Engineer: The target is protein-glutamate methylesterase from Bacteroidota, possibly one domain of it.
Target sequence: MNKTTSKPAHTKQDFPVIGIGASAGGLDAFKRFIKAIPLDSGMAYVIVQHLAPLHESMLTEILGHTTKIPTHTITNNINLAPDNIYVIPENKMLTTSDGVLKLEERNGAKINRAVDIFFTSLAKVHKRLSVGVVLSGMGTDGTLGLKSIKDFGGLTFAQDNYTADYKSMPQSAINADTVDFILSPEKIPKKLIDIFGK
Starting binder: DKDAKKELKKFKKLFKNLDKNFKKLKSVEDSTPEFKENLREAKVLKNKAHKFFESDEDENDEDEFEEDELMVQLELLISLIEILLEKRR

Structure prediction before any mutation:
């Protein structure tokens, strides 16, 4: 058995887990980000978007169209593995526990905090292997989550205002002094590889 | 507010793009269940966006959240329609 390359059902969590959050304008930013990821980065990527409570998630299909990296709609209790992209389904809240992704029903609040909720759990579980990325969107979701990631020793990124179609979300994080790097979406994967790669 | 005007302009451009592509999509002869469902959802979402733009009384924090999610839905639907149109060339 090849134990060196894949650990699909284990609790070591010995690879970086990259949480990427966006809302309005986020599809273009996700595409730019994902296109820049090499097939063998050694990292796991979790896409969190403010998806309406109604119906089919098209996000996984669209993002999977832009890359050869295996791209999955998250199901409850799915295990994280490196070199995979995981996409939040509609109308759910996402957390992580012991290398497993957990889904819960959205709590009915009209203000969506999906990015903060996921990033906070990511920070506590993955600590120095946690990374938070906030891209284009309205509102402030992700700011408190990035603070948690930074407090637990993780690394934080925000999309620069020059490239963000809706700057409020990344600017909120920048203003809160929770961001280590401010970059365009396509430059973030290279920076991650420089930091965590061989 | 300069940022609010810029966001509204982007929304109007996306809406016009959706409407244009929706007309092209309506003219395509395709009876698959997936295509028909996508066409139906596009029409519903287009009508919802139109109503949202015509209402001034819905601007508060909760309306901003609904606006954000509507923008996400429009972006996804436009991208899917573009993929469907490209596959038919």
């Amino acid at each position: 058995m090849n134990k060196t390359t894949s650990k699909p059902a284990h609790t070591k969590q010995d690879f970086p887990v990259i949480g990427i959050g966006a809302s309005a304008g986020g599809l273009d930013a996700f595409k730019r980000f994902i296109k820049a990821i090499p097939l063998d980065s050694g990292m796991a990527y979790v896409i969190v978007q403010h998806l309406a409570p109604l119906h089919e998630s098209m996000l996984t299909e669209i993002l999977g169209h832009t890359t050869k990296i295996p791209t999955h709609t998250i199901t409850n209790n799915i295990n994280l593995a490196p070199d995979n992209i995981y996409v939040i389904p509609e109308n759910k809240m996402l957390t992580t526990s012991d290398g497993v992704l957990k889904l819960e029903e959205r709590n009915g609040a009209k203000i969506n905090r999906a990015v903060d909720i996921f990033f906070t759990s990511l920070a506590k579980v993955h600590k120095r292997l946690s990374v938070g990325v906030v891209l284009s969107g309205m509102g402030t979701d992700g700011t408190l989550g990035l603070k948690s990631i930074k407090d637990f020793g993780g690394l934080t990124f925000a999309q620069d205002n020059y490239t963000a179609d809706y700057k409020s979300m990344p600017q909120s994080a920048i203003n809160a002094d929770t961001v280590d790097f401010i970059l365009s979406p396509e430059k973030i994967p290279k920076k991650l590889i420089d930091i965590f790669g061989k | 507010d300069k940022d609010a005007k810029k966001e509204l302009k982007k929304f109007k451009k996306l809406f016009k793009n959706l409407d244009k592509n929706f007309k092209k999509l309506k003219s395509v002869e395709d009876s698959t269940p997936e295509f028909k469902e996508n066409l139906r959802e596009a029409k519903v979402l287009k009508n919802k966006a139109h109503k949202f733009f015509e209402s001034d009384e819905d601007e508060n924090d909760e309306d901003e959240f609904e606006e954000d999610e509507l923008m996400v839905q429009l972006e996804l639907l436009i991208s899917l329609i573009e993929i469907l149109l490209e596959k038919r060339r």
Every structure and every binding outcome discussed here is a computer prediction, not a measurement. The starting binder is the first reference. Take the design with Glu64 to Asp and Glu69 to Tyr, both on the binder's third helix. Claim: it and the reference bind the target about equally. True or false?

Analyst: True, about equally, as predicted, so the reference stays. Glu69 starts with a salt bridge to the target's Arg106 and a hydrogen bond to its Asn112. Tyr69 gives up both and packs on the target's Ala52 instead. Asp64, one carbon shorter than Glu, keeps only a faint touch on Met138. Elsewhere, the binder's Lys87 gains a salt bridge with the target's Glu61. Perhaps the new contacts offset the lost charge pairing.

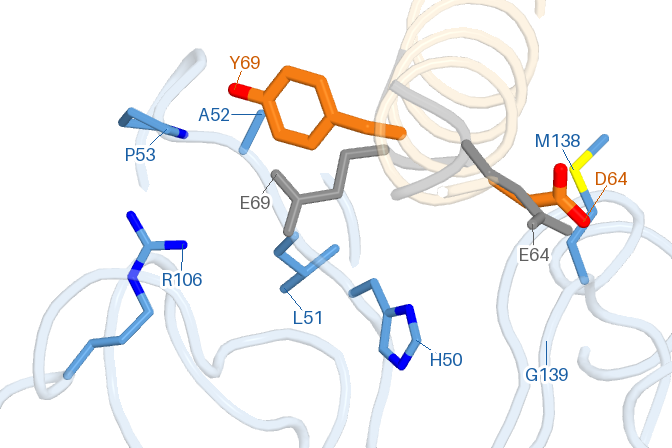
Close-up of Glu69 to Tyr and Glu64 to Asp, with the old side chains gray, the new ones orange and target residues including His50, Ala52, Arg106 and Met138 blue. Throughout, dashed lines are the polar contacts of just the one model drawn; only those that persist from model to model count as bonds in the text.

Engineer: Next, four changes: Lys10 to His on helix 1, and Val72 to Tyr, Glu75 to Gln and Ile83 to Ser on helix 3. True or false: compared with the reference, they change binding to the target very little.

Analyst: False; binding is predicted to deteriorate, and the reference stays. In the reference, Lys10 hydrogen-bonds to the backbone of the target's Asp165, Val72 packs on Ser23 and Gln49, Glu75 hydrogen-bonds to the backbone of Gly25, and Ile83 packs on Ile62 and His65. The model gives no reliable placement for this design, so its new contacts can't be read. Tyr is far bulkier than Val, which may be part of the problem, but four changes came together.

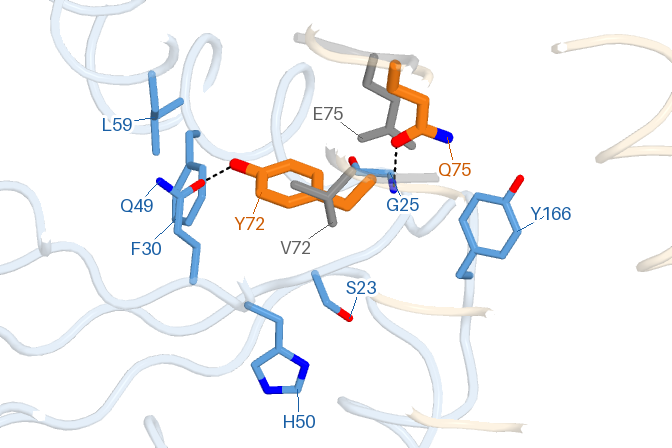
Close-up of Val72 to Tyr and Glu75 to Gln, with target residues including Ser23, Gly25, Gln49 and His50.

Engineer: Would you be able to tell me whether Asp68 to Asn with Val72 to Thr, both on helix 3, damages the interface between this binder and the target?

Analyst: Yes, binding likely suffers according to the prediction, so neither change is kept. Asn68 retains most of what Asp68 does: hydrogen bonds to the target's Ser23 and His50 and to the backbone of Ala24. It loses the one to the backbone of Met138. Thr72 still packs on Gln49 but no longer on Ser23. Thr is more polar than Val, which may weaken that greasy contact; the pair can't be separated here.

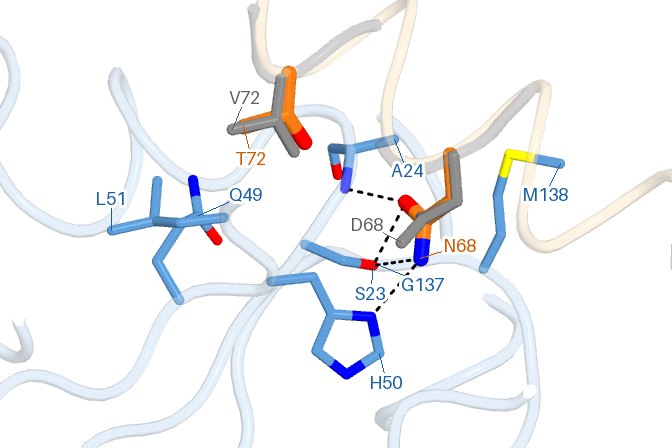
Close-up of Asp68 to Asn and Val72 to Thr, with target residues including Ser23, Ala24, Gln49, His50 and Met138.

Engineer: Now Asp19 to His and Lys23 to Met on helix 1, with Met71 to Ile and Leu76 to His on helix 3. Answer with up, down, or flat: how does this design affect binding?

Analyst: Up, by prediction. All four changes carry forward, and this design becomes the reference. Positions 19 and 23 have no steady target contact before or after. Met71 only grazes the target, whereas Ile71 packs on Ala24 and Tyr166. His76 keeps Leu76's packing on Leu27, Leu59 and Ile62, and adds Met58 and a hydrogen bond to Gln49. The gain plausibly comes from 71 and 76, since those two touch the target, but nothing isolates either.

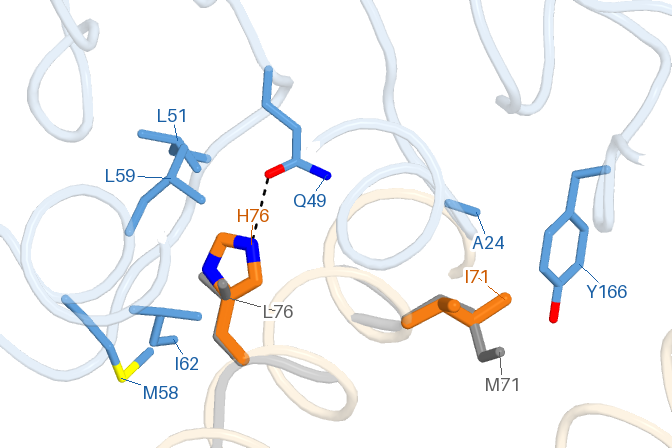
Close-up of Leu76 to His and Met71 to Ile, with target residues including Ala24, Gln49, Met58, Leu59, Ile62 and Tyr166.

Engineer: From that reference, four changes on helix 3: Ile71 to His, Val72 to Ala, Glu75 to Val and Ser79 to Thr. Which better describes this design: a stronger binder than the reference, or a weaker one?

Analyst: A weaker one, by a wide margin in the predictions; the reference stays. It has no trustworthy modelled pose, so only the old contacts can be described. Ile71 packs on the target's Ala24 and Tyr166, Val72 on Ser23 and Gln49. Glu75 hydrogen-bonds to the backbone of Gly25, and Ser79 hydrogen-bonds to Lys31 while packing on Ile62. Val75 has no polar side-chain group to replace Glu75's hydrogen bond, a likely cost among several.

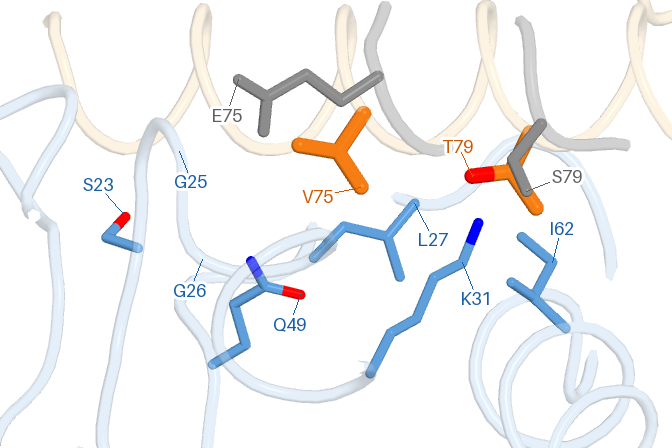
Close-up of Glu75 to Val and Ser79 to Thr, the variant laid onto the earlier design's pose, with target residues including Ser23, Gly25, Lys31 and Ile62.

Engineer: Consider Glu37 to Gln on helix 2, with Glu62 to Val, Val72 to Ile and His76 to Glu on helix 3. Claim: this design and the reference bind the target about equally. True or false?

Analyst: True, about equally, on the computed ranking, so the reference is unchanged. Positions 37 and 62 have no steady target contact either way. Ile72 keeps Val72's packing on Ser23 and Gln49 and reaches His50 as well. Glu76 loses His76's packing on Leu27 and Met58 and its hydrogen bond to Gln49, but hydrogen-bonds to the backbone of Met58. The larger Ile may help balance the losses at 76.

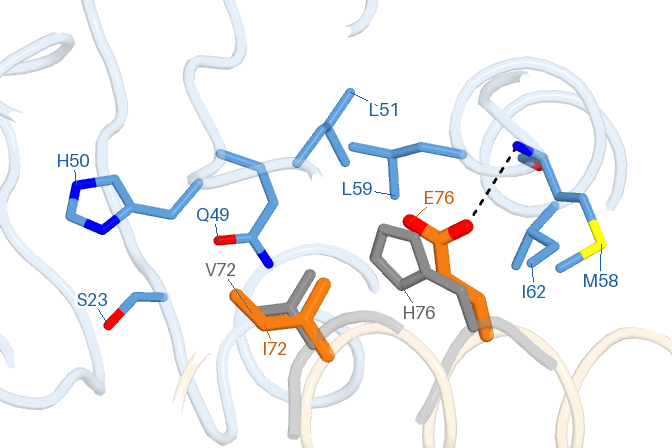
Close-up of His76 to Glu and Val72 to Ile, with target residues including Ser23, Gln49, His50, Met58 and Ile62.

Engineer: Val72 to Ile again, this time with Leu80 to Ala, also on helix 3. True or false: compared with the reference, this changes binding to the target very little.

Analyst: True, as far as the predictions go, and the reference stays. Ile72 again adds the target's His50 to its packing on Ser23 and Gln49. Ala80 is much smaller than Leu80 and only grazes Met58, where Leu80 packs firmly. Asp68 also loses its hydrogen bond to the backbone of Met138. The extra bulk at 72 may make up for the bulk lost at 80.

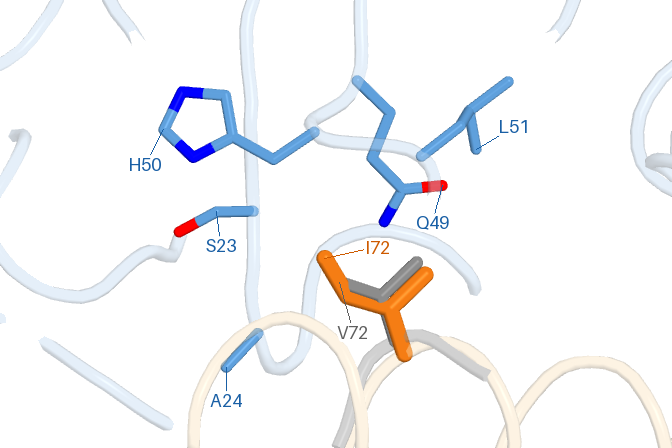
Close-up of Val72 to Ile, with target residues Ser23, Ala24, Gln49, His50 and Leu51.

Engineer: Would you be able to tell me whether Glu41 to His and Leu45 to Tyr on helix 2, with Asp68 to Val and Ile71 to Trp on helix 3, damage the interface?

Analyst: Yes, binding likely suffers, and the predicted drop is large. The reference stays. Again the model can't settle on a pose. What is at stake is Glu41's packing on the target's His55, Asp68's hydrogen bonds to Ser23, His50 and the backbones of Ala24 and Met138, and Ile71's packing on Ala24 and Tyr166. Leu45 has no steady contact. Val68 can't replace hydrogen bonds made by a side chain, and Trp71 is much bulkier than Ile, so either may contribute.

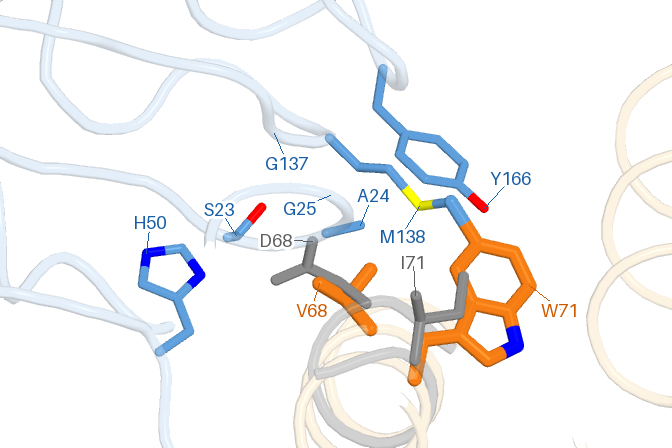
Close-up of Asp68 to Val and Ile71 to Trp, with target residues including Ser23, Ala24, His50, Met138 and Tyr166.

Engineer: Four helix 3 changes: Phe65 to Tyr, Ile71 to Val, Val72 to Ala and Glu86 to Ile. Answer with up, down, or flat: how does this design affect binding?

Analyst: Down, the predictions say, so the reference stays. Tyr65 still packs on the target's Ile111, and Val71 still packs on Ala24 and Tyr166. Ile86 loses only a marginal touch on His65. The clearest loss is at 72, where Ala is too small to keep Val's firm packing on Ser23 and Gln49. That makes Ala72 the leading suspect, though not a proven one.

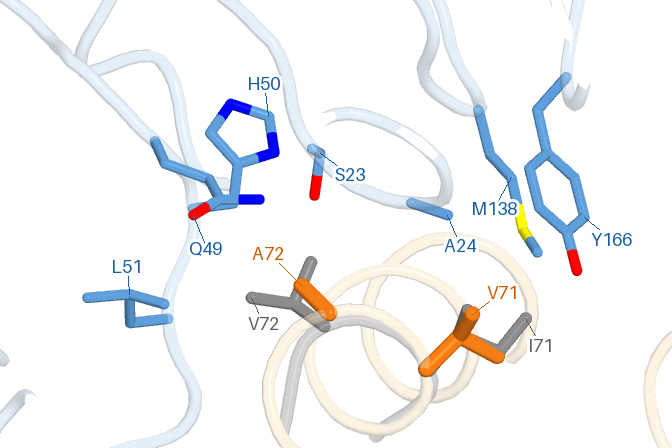
Close-up of Val72 to Ala and Ile71 to Val, with target residues including Ser23, Ala24, Gln49, His50 and Tyr166.

Engineer: Lys10 to Ile on helix 1 and Ser79 to Met on helix 3. Which better describes this design: a stronger binder than the reference, or a weaker one?

Analyst: A weaker one, as modelled, so both changes are dropped. Lys10 hydrogen-bonds to the backbone of the target's Asp165 and packs on Tyr166; Ile10 keeps only packing, on both residues. Met79 adds Leu27 to its packing on Ile62, but gives up Ser79's hydrogen bond to Lys31. Greasy side chains replace polar ones at both sites, and the lost hydrogen bonds may outweigh the added packing.

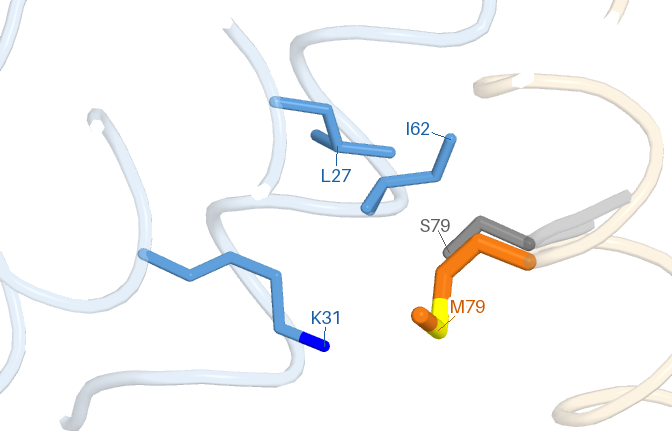
Close-up of Ser79 to Met, with target residues Leu27, Lys31 and Ile62.

Engineer: Glu64 to Asp with Phe65 to Met, neighbors on helix 3. Claim: this design and the reference bind the target about equally. True or false?

Analyst: True, about equally, in the predictions, and the reference stays. Glu64 packs on the target's Met138, while the shorter Asp64 hardly reaches it. Met65 holds Phe65's contact with Ile111 and adds Asn112. Met is also a large, greasy side chain, which may be why the swap costs little.

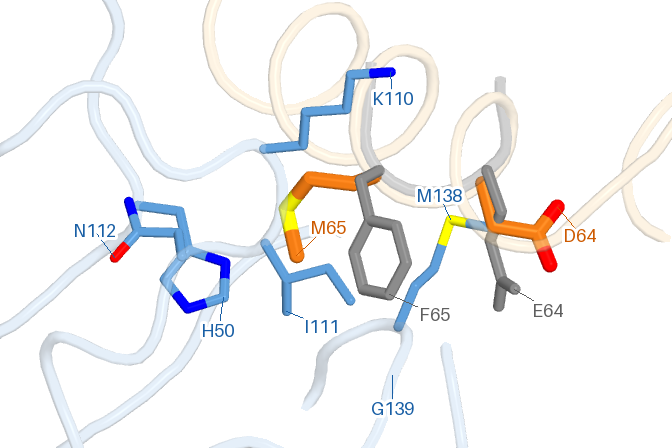
Close-up of Phe65 to Met and Glu64 to Asp, with target residues including Lys110, Ile111, Asn112 and Met138.

Engineer: Glu57 to Pro, in the loop before helix 3, and Glu69 to Leu on that helix. True or false: compared with the reference, these change binding to the target very little.

Analyst: False; binding is predicted to improve, and by a large step. Both changes carry forward, making this the new reference. Position 57 has no steady target contact before or after. Glu69 packs on the target's His50, forms a salt bridge with Arg106 and hydrogen-bonds to Asn112. Leu69 drops both polar links and packs on His50 and Leu51. Also, the binder's own His50 now packs on and hydrogen-bonds to the target's Tyr166. A greasy side chain probably suits the spot beside Leu51 better, though Pro57's share is unknown.

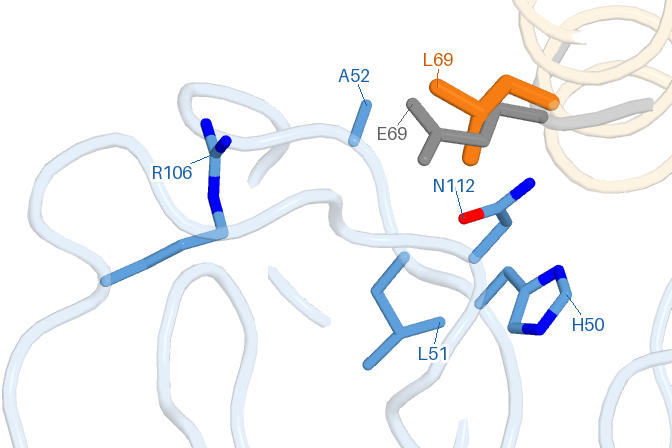
Close-up of Glu69 to Leu, with target residues His50, Leu51, Ala52, Arg106 and Asn112.

Engineer: Against this new reference, would you be able to tell me whether Phe65 to Tyr with His76 to Gln, both on helix 3, damages the interface?

Analyst: Yes, binding likely suffers, with a large predicted drop, so the reference stays. Tyr65 gains a hydrogen bond to the target's Arg106 but loses packing on His50. Gln76 loses His76's packing on Leu27 and Met58 and its hydrogen bond to Gln49, while gaining hydrogen bonds to Ser57 and the backbone of Met58. The binder's His50 also lets go of Tyr166. These mixed contacts don't fully explain so large a fall.

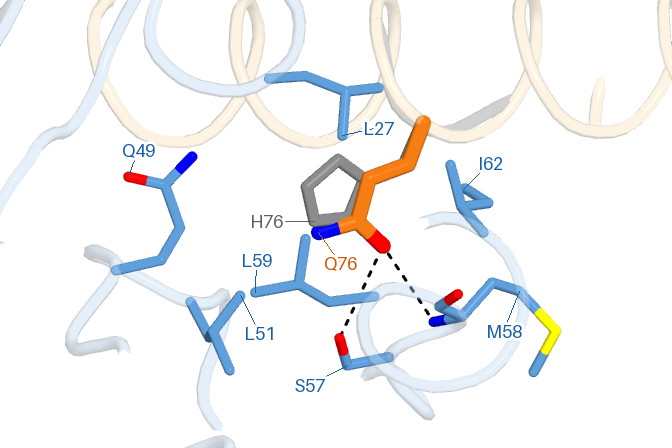
Close-up of His76 to Gln, with target residues including Leu27, Gln49, Ser57, Met58 and Ile62.

Engineer: Glu67 to Tyr, Asp68 to Ser, Ile71 to Arg and Glu75 to Gln, all on helix 3. Answer with up, down, or flat: how does this design affect binding?

Analyst: Down, and far down in the predictions; the reference stays. The whole modelled pose shifts. Tyr67 loses Glu67's packing on the target's Met138, Ser68 loses all of Asp68's hydrogen bonds, and Gln75 loses Glu75's hydrogen bond to the backbone of Gly25. Arg71 swaps Ile71's packing on Ala24 and Tyr166 for a hydrogen bond to Tyr166. Putting a long, charged side chain in a greasy contact is a plausible contributor, but the changes can't be separated.

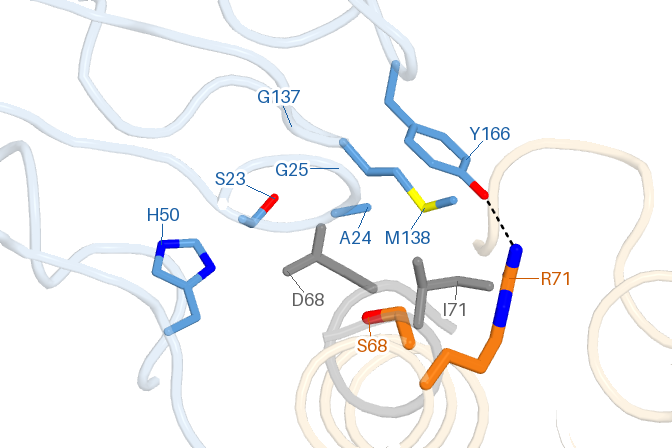
Close-up of Asp68 to Ser and Ile71 to Arg, with target residues including Ser23, Ala24, His50, Met138 and Tyr166.

Engineer: Phe65 to Glu and Leu69 to Glu, one helical turn apart on helix 3. Which better describes this design: a stronger binder than the reference, or a weaker one?

Analyst: A weaker one, by prediction, so the reference stays. Glu65 hydrogen-bonds to the target's His50 and packs on Asn112, but loses Ile111. Glu69 regains the salt bridge with Arg106 and packs on Ala52, giving up His50 and Leu51. The binder's His50 loses Tyr166 too. Two charged groups replace two greasy ones, and the salt bridge apparently doesn't repay that.

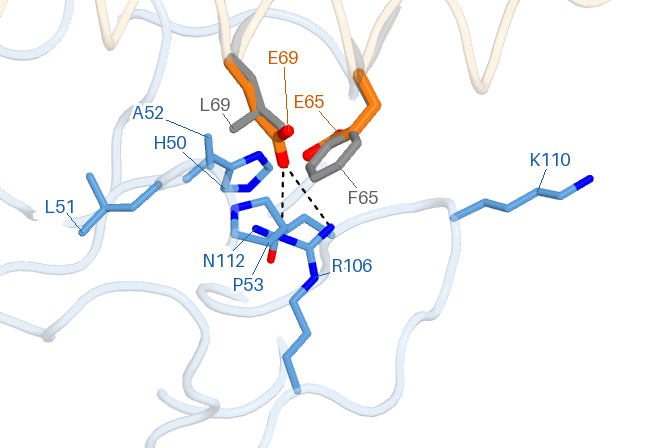
Close-up of Phe65 to Glu and Leu69 to Glu, with target residues including His50, Leu51, Ala52, Arg106 and Asn112.

Engineer: Phe65 to Glu again, now with His76 to Leu, Leu80 to Met and Lys87 to Glu, all on helix 3. Claim: this design and the reference bind the target about equally. True or false?

Analyst: True, about equally, as computed, so the reference stays. Glu65 keeps only the target's Asn112. Leu76 loses the hydrogen bond to Gln49 and the packing on Met58, but holds Leu27, Leu59 and Ile62. Met80 keeps Met58 and Glu61 and adds Ile62, while position 87 matters little to the contacts. Greasy packing at 76 and 80 may cushion the loss at 65.

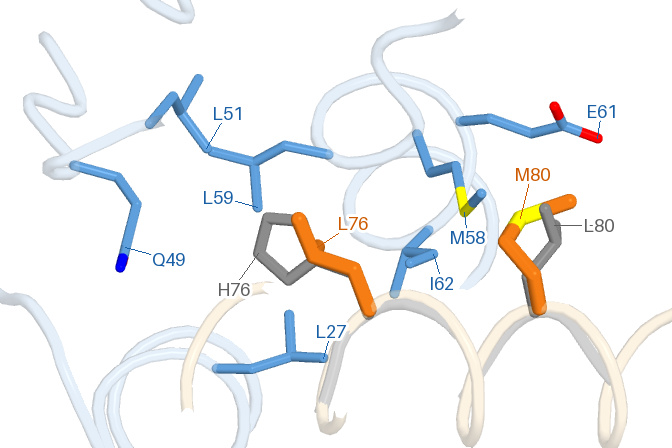
Close-up of His76 to Leu and Leu80 to Met, with target residues including Leu27, Gln49, Met58, Glu61 and Ile62.

Engineer: Phe53 to Arg on helix 2, with Leu69 to Phe, Val72 to Thr and Lys87 to Asn on helix 3. True or false: compared with the reference, these change binding to the target very little.

Analyst: False; binding is predicted to deteriorate, and the reference stays. Arg53 gains packing on the target's Met138, and Phe69 packs on the same His50 and Leu51 as Leu69. Thr72 loses Ser23, as it does when paired with Asn68. The more polar Thr is a reasonable suspect, but Phe69's larger ring could also cost something the contacts don't show.

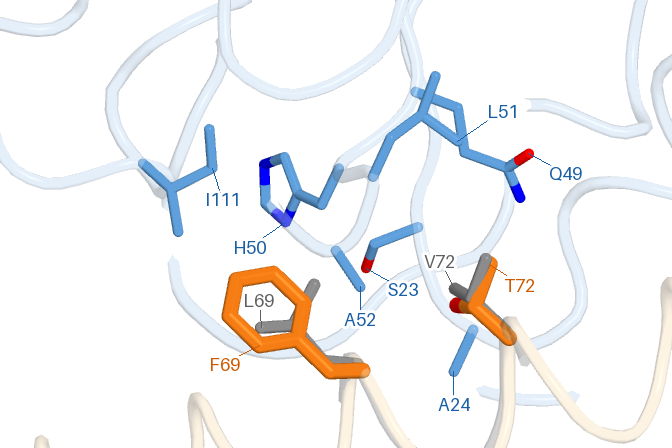
Close-up of Leu69 to Phe and Val72 to Thr, with target residues including Ser23, Gln49, His50, Leu51 and Ile111.

Engineer: Would you be able to tell me whether Asp68 to Ser with Val72 to Ile, both on helix 3, damages the interface?

Analyst: No, binding likely holds at about the same predicted level, and the reference stays. Ser68 keeps its packing on the target's Met138 but loses every hydrogen bond Asp68 makes. Ile72 packs on Ser23 and Gln49 and adds Ala24 and His50. The larger greasy side chain may compensate for the lost hydrogen bonds.

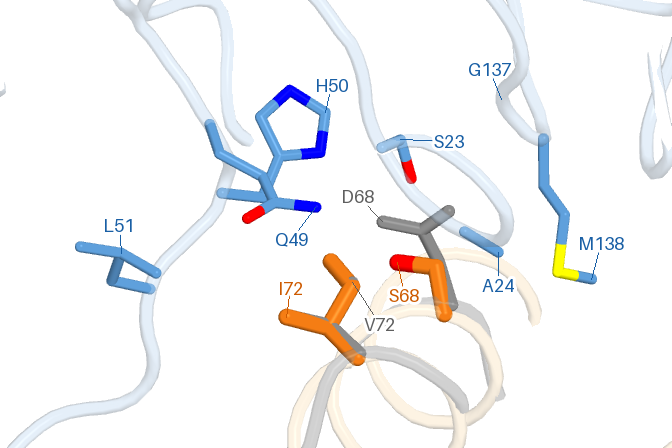
Close-up of Val72 to Ile and Asp68 to Ser, with target residues including Ser23, Ala24, Gln49, His50 and Met138.

Engineer: Which design is the overall best, then?

Analyst: The current reference, predicted to bind far better than the starting design. It carries Asp19 to His, Lys23 to Met, Glu57 to Pro, Glu69 to Leu, Met71 to Ile and Leu76 to His.
Final binder: DKDAKKELKKFKKLFKNLHKNFMKLKSVEDSTPEFKENLREAKVLKNKAHKFFESDPDENDEDEFEEDLLIVQLEHLISLIEILLEKRR

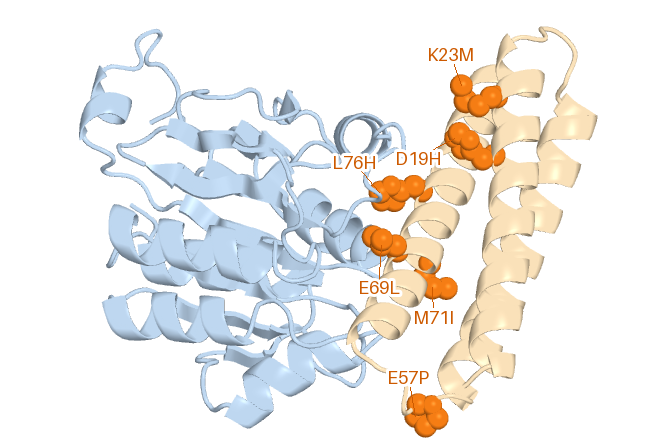
The whole final complex, with the target pale blue, the binder pale orange and the side chains that differ from the start shown as orange spheres.

Engineer: What does this target want from a binder?

Analyst: The predictions favor one helix, the binder's third, carrying most of the interface. Its greasy center is at 69, 71 and 72. Leu at 69 is favored beside the target's His50 and Leu51, over Glu and possibly over Phe. Ile at 71 suits Ala24 and Tyr166; the designs with His, Trp or Arg there fall far, always alongside other changes. At 72, Val or Ile holds up, while every design with Ala, Thr or Tyr ranks lower.

Polar side chains matter around that center. Glu75, facing the backbone of Gly25, and Ser79, facing Lys31, are best kept, since every design that changes them weakens, though never through that change alone. Asp68 makes many hydrogen bonds, yet Ser is tolerated when Ile sits at 72, so it looks useful rather than essential.

Other sites are more forgiving. Position 76 accepts His, Leu or Glu in some combinations, but the design with Gln there, and Tyr at 65, falls far. Position 80 tolerates Ala or Met, and 65 tolerates Met, and Glu in one combination. What to avoid, on these predictions, is bulk or charge at 71, shrinking or adding polarity at 72, and trading the greasy contact at 69 for a salt bridge.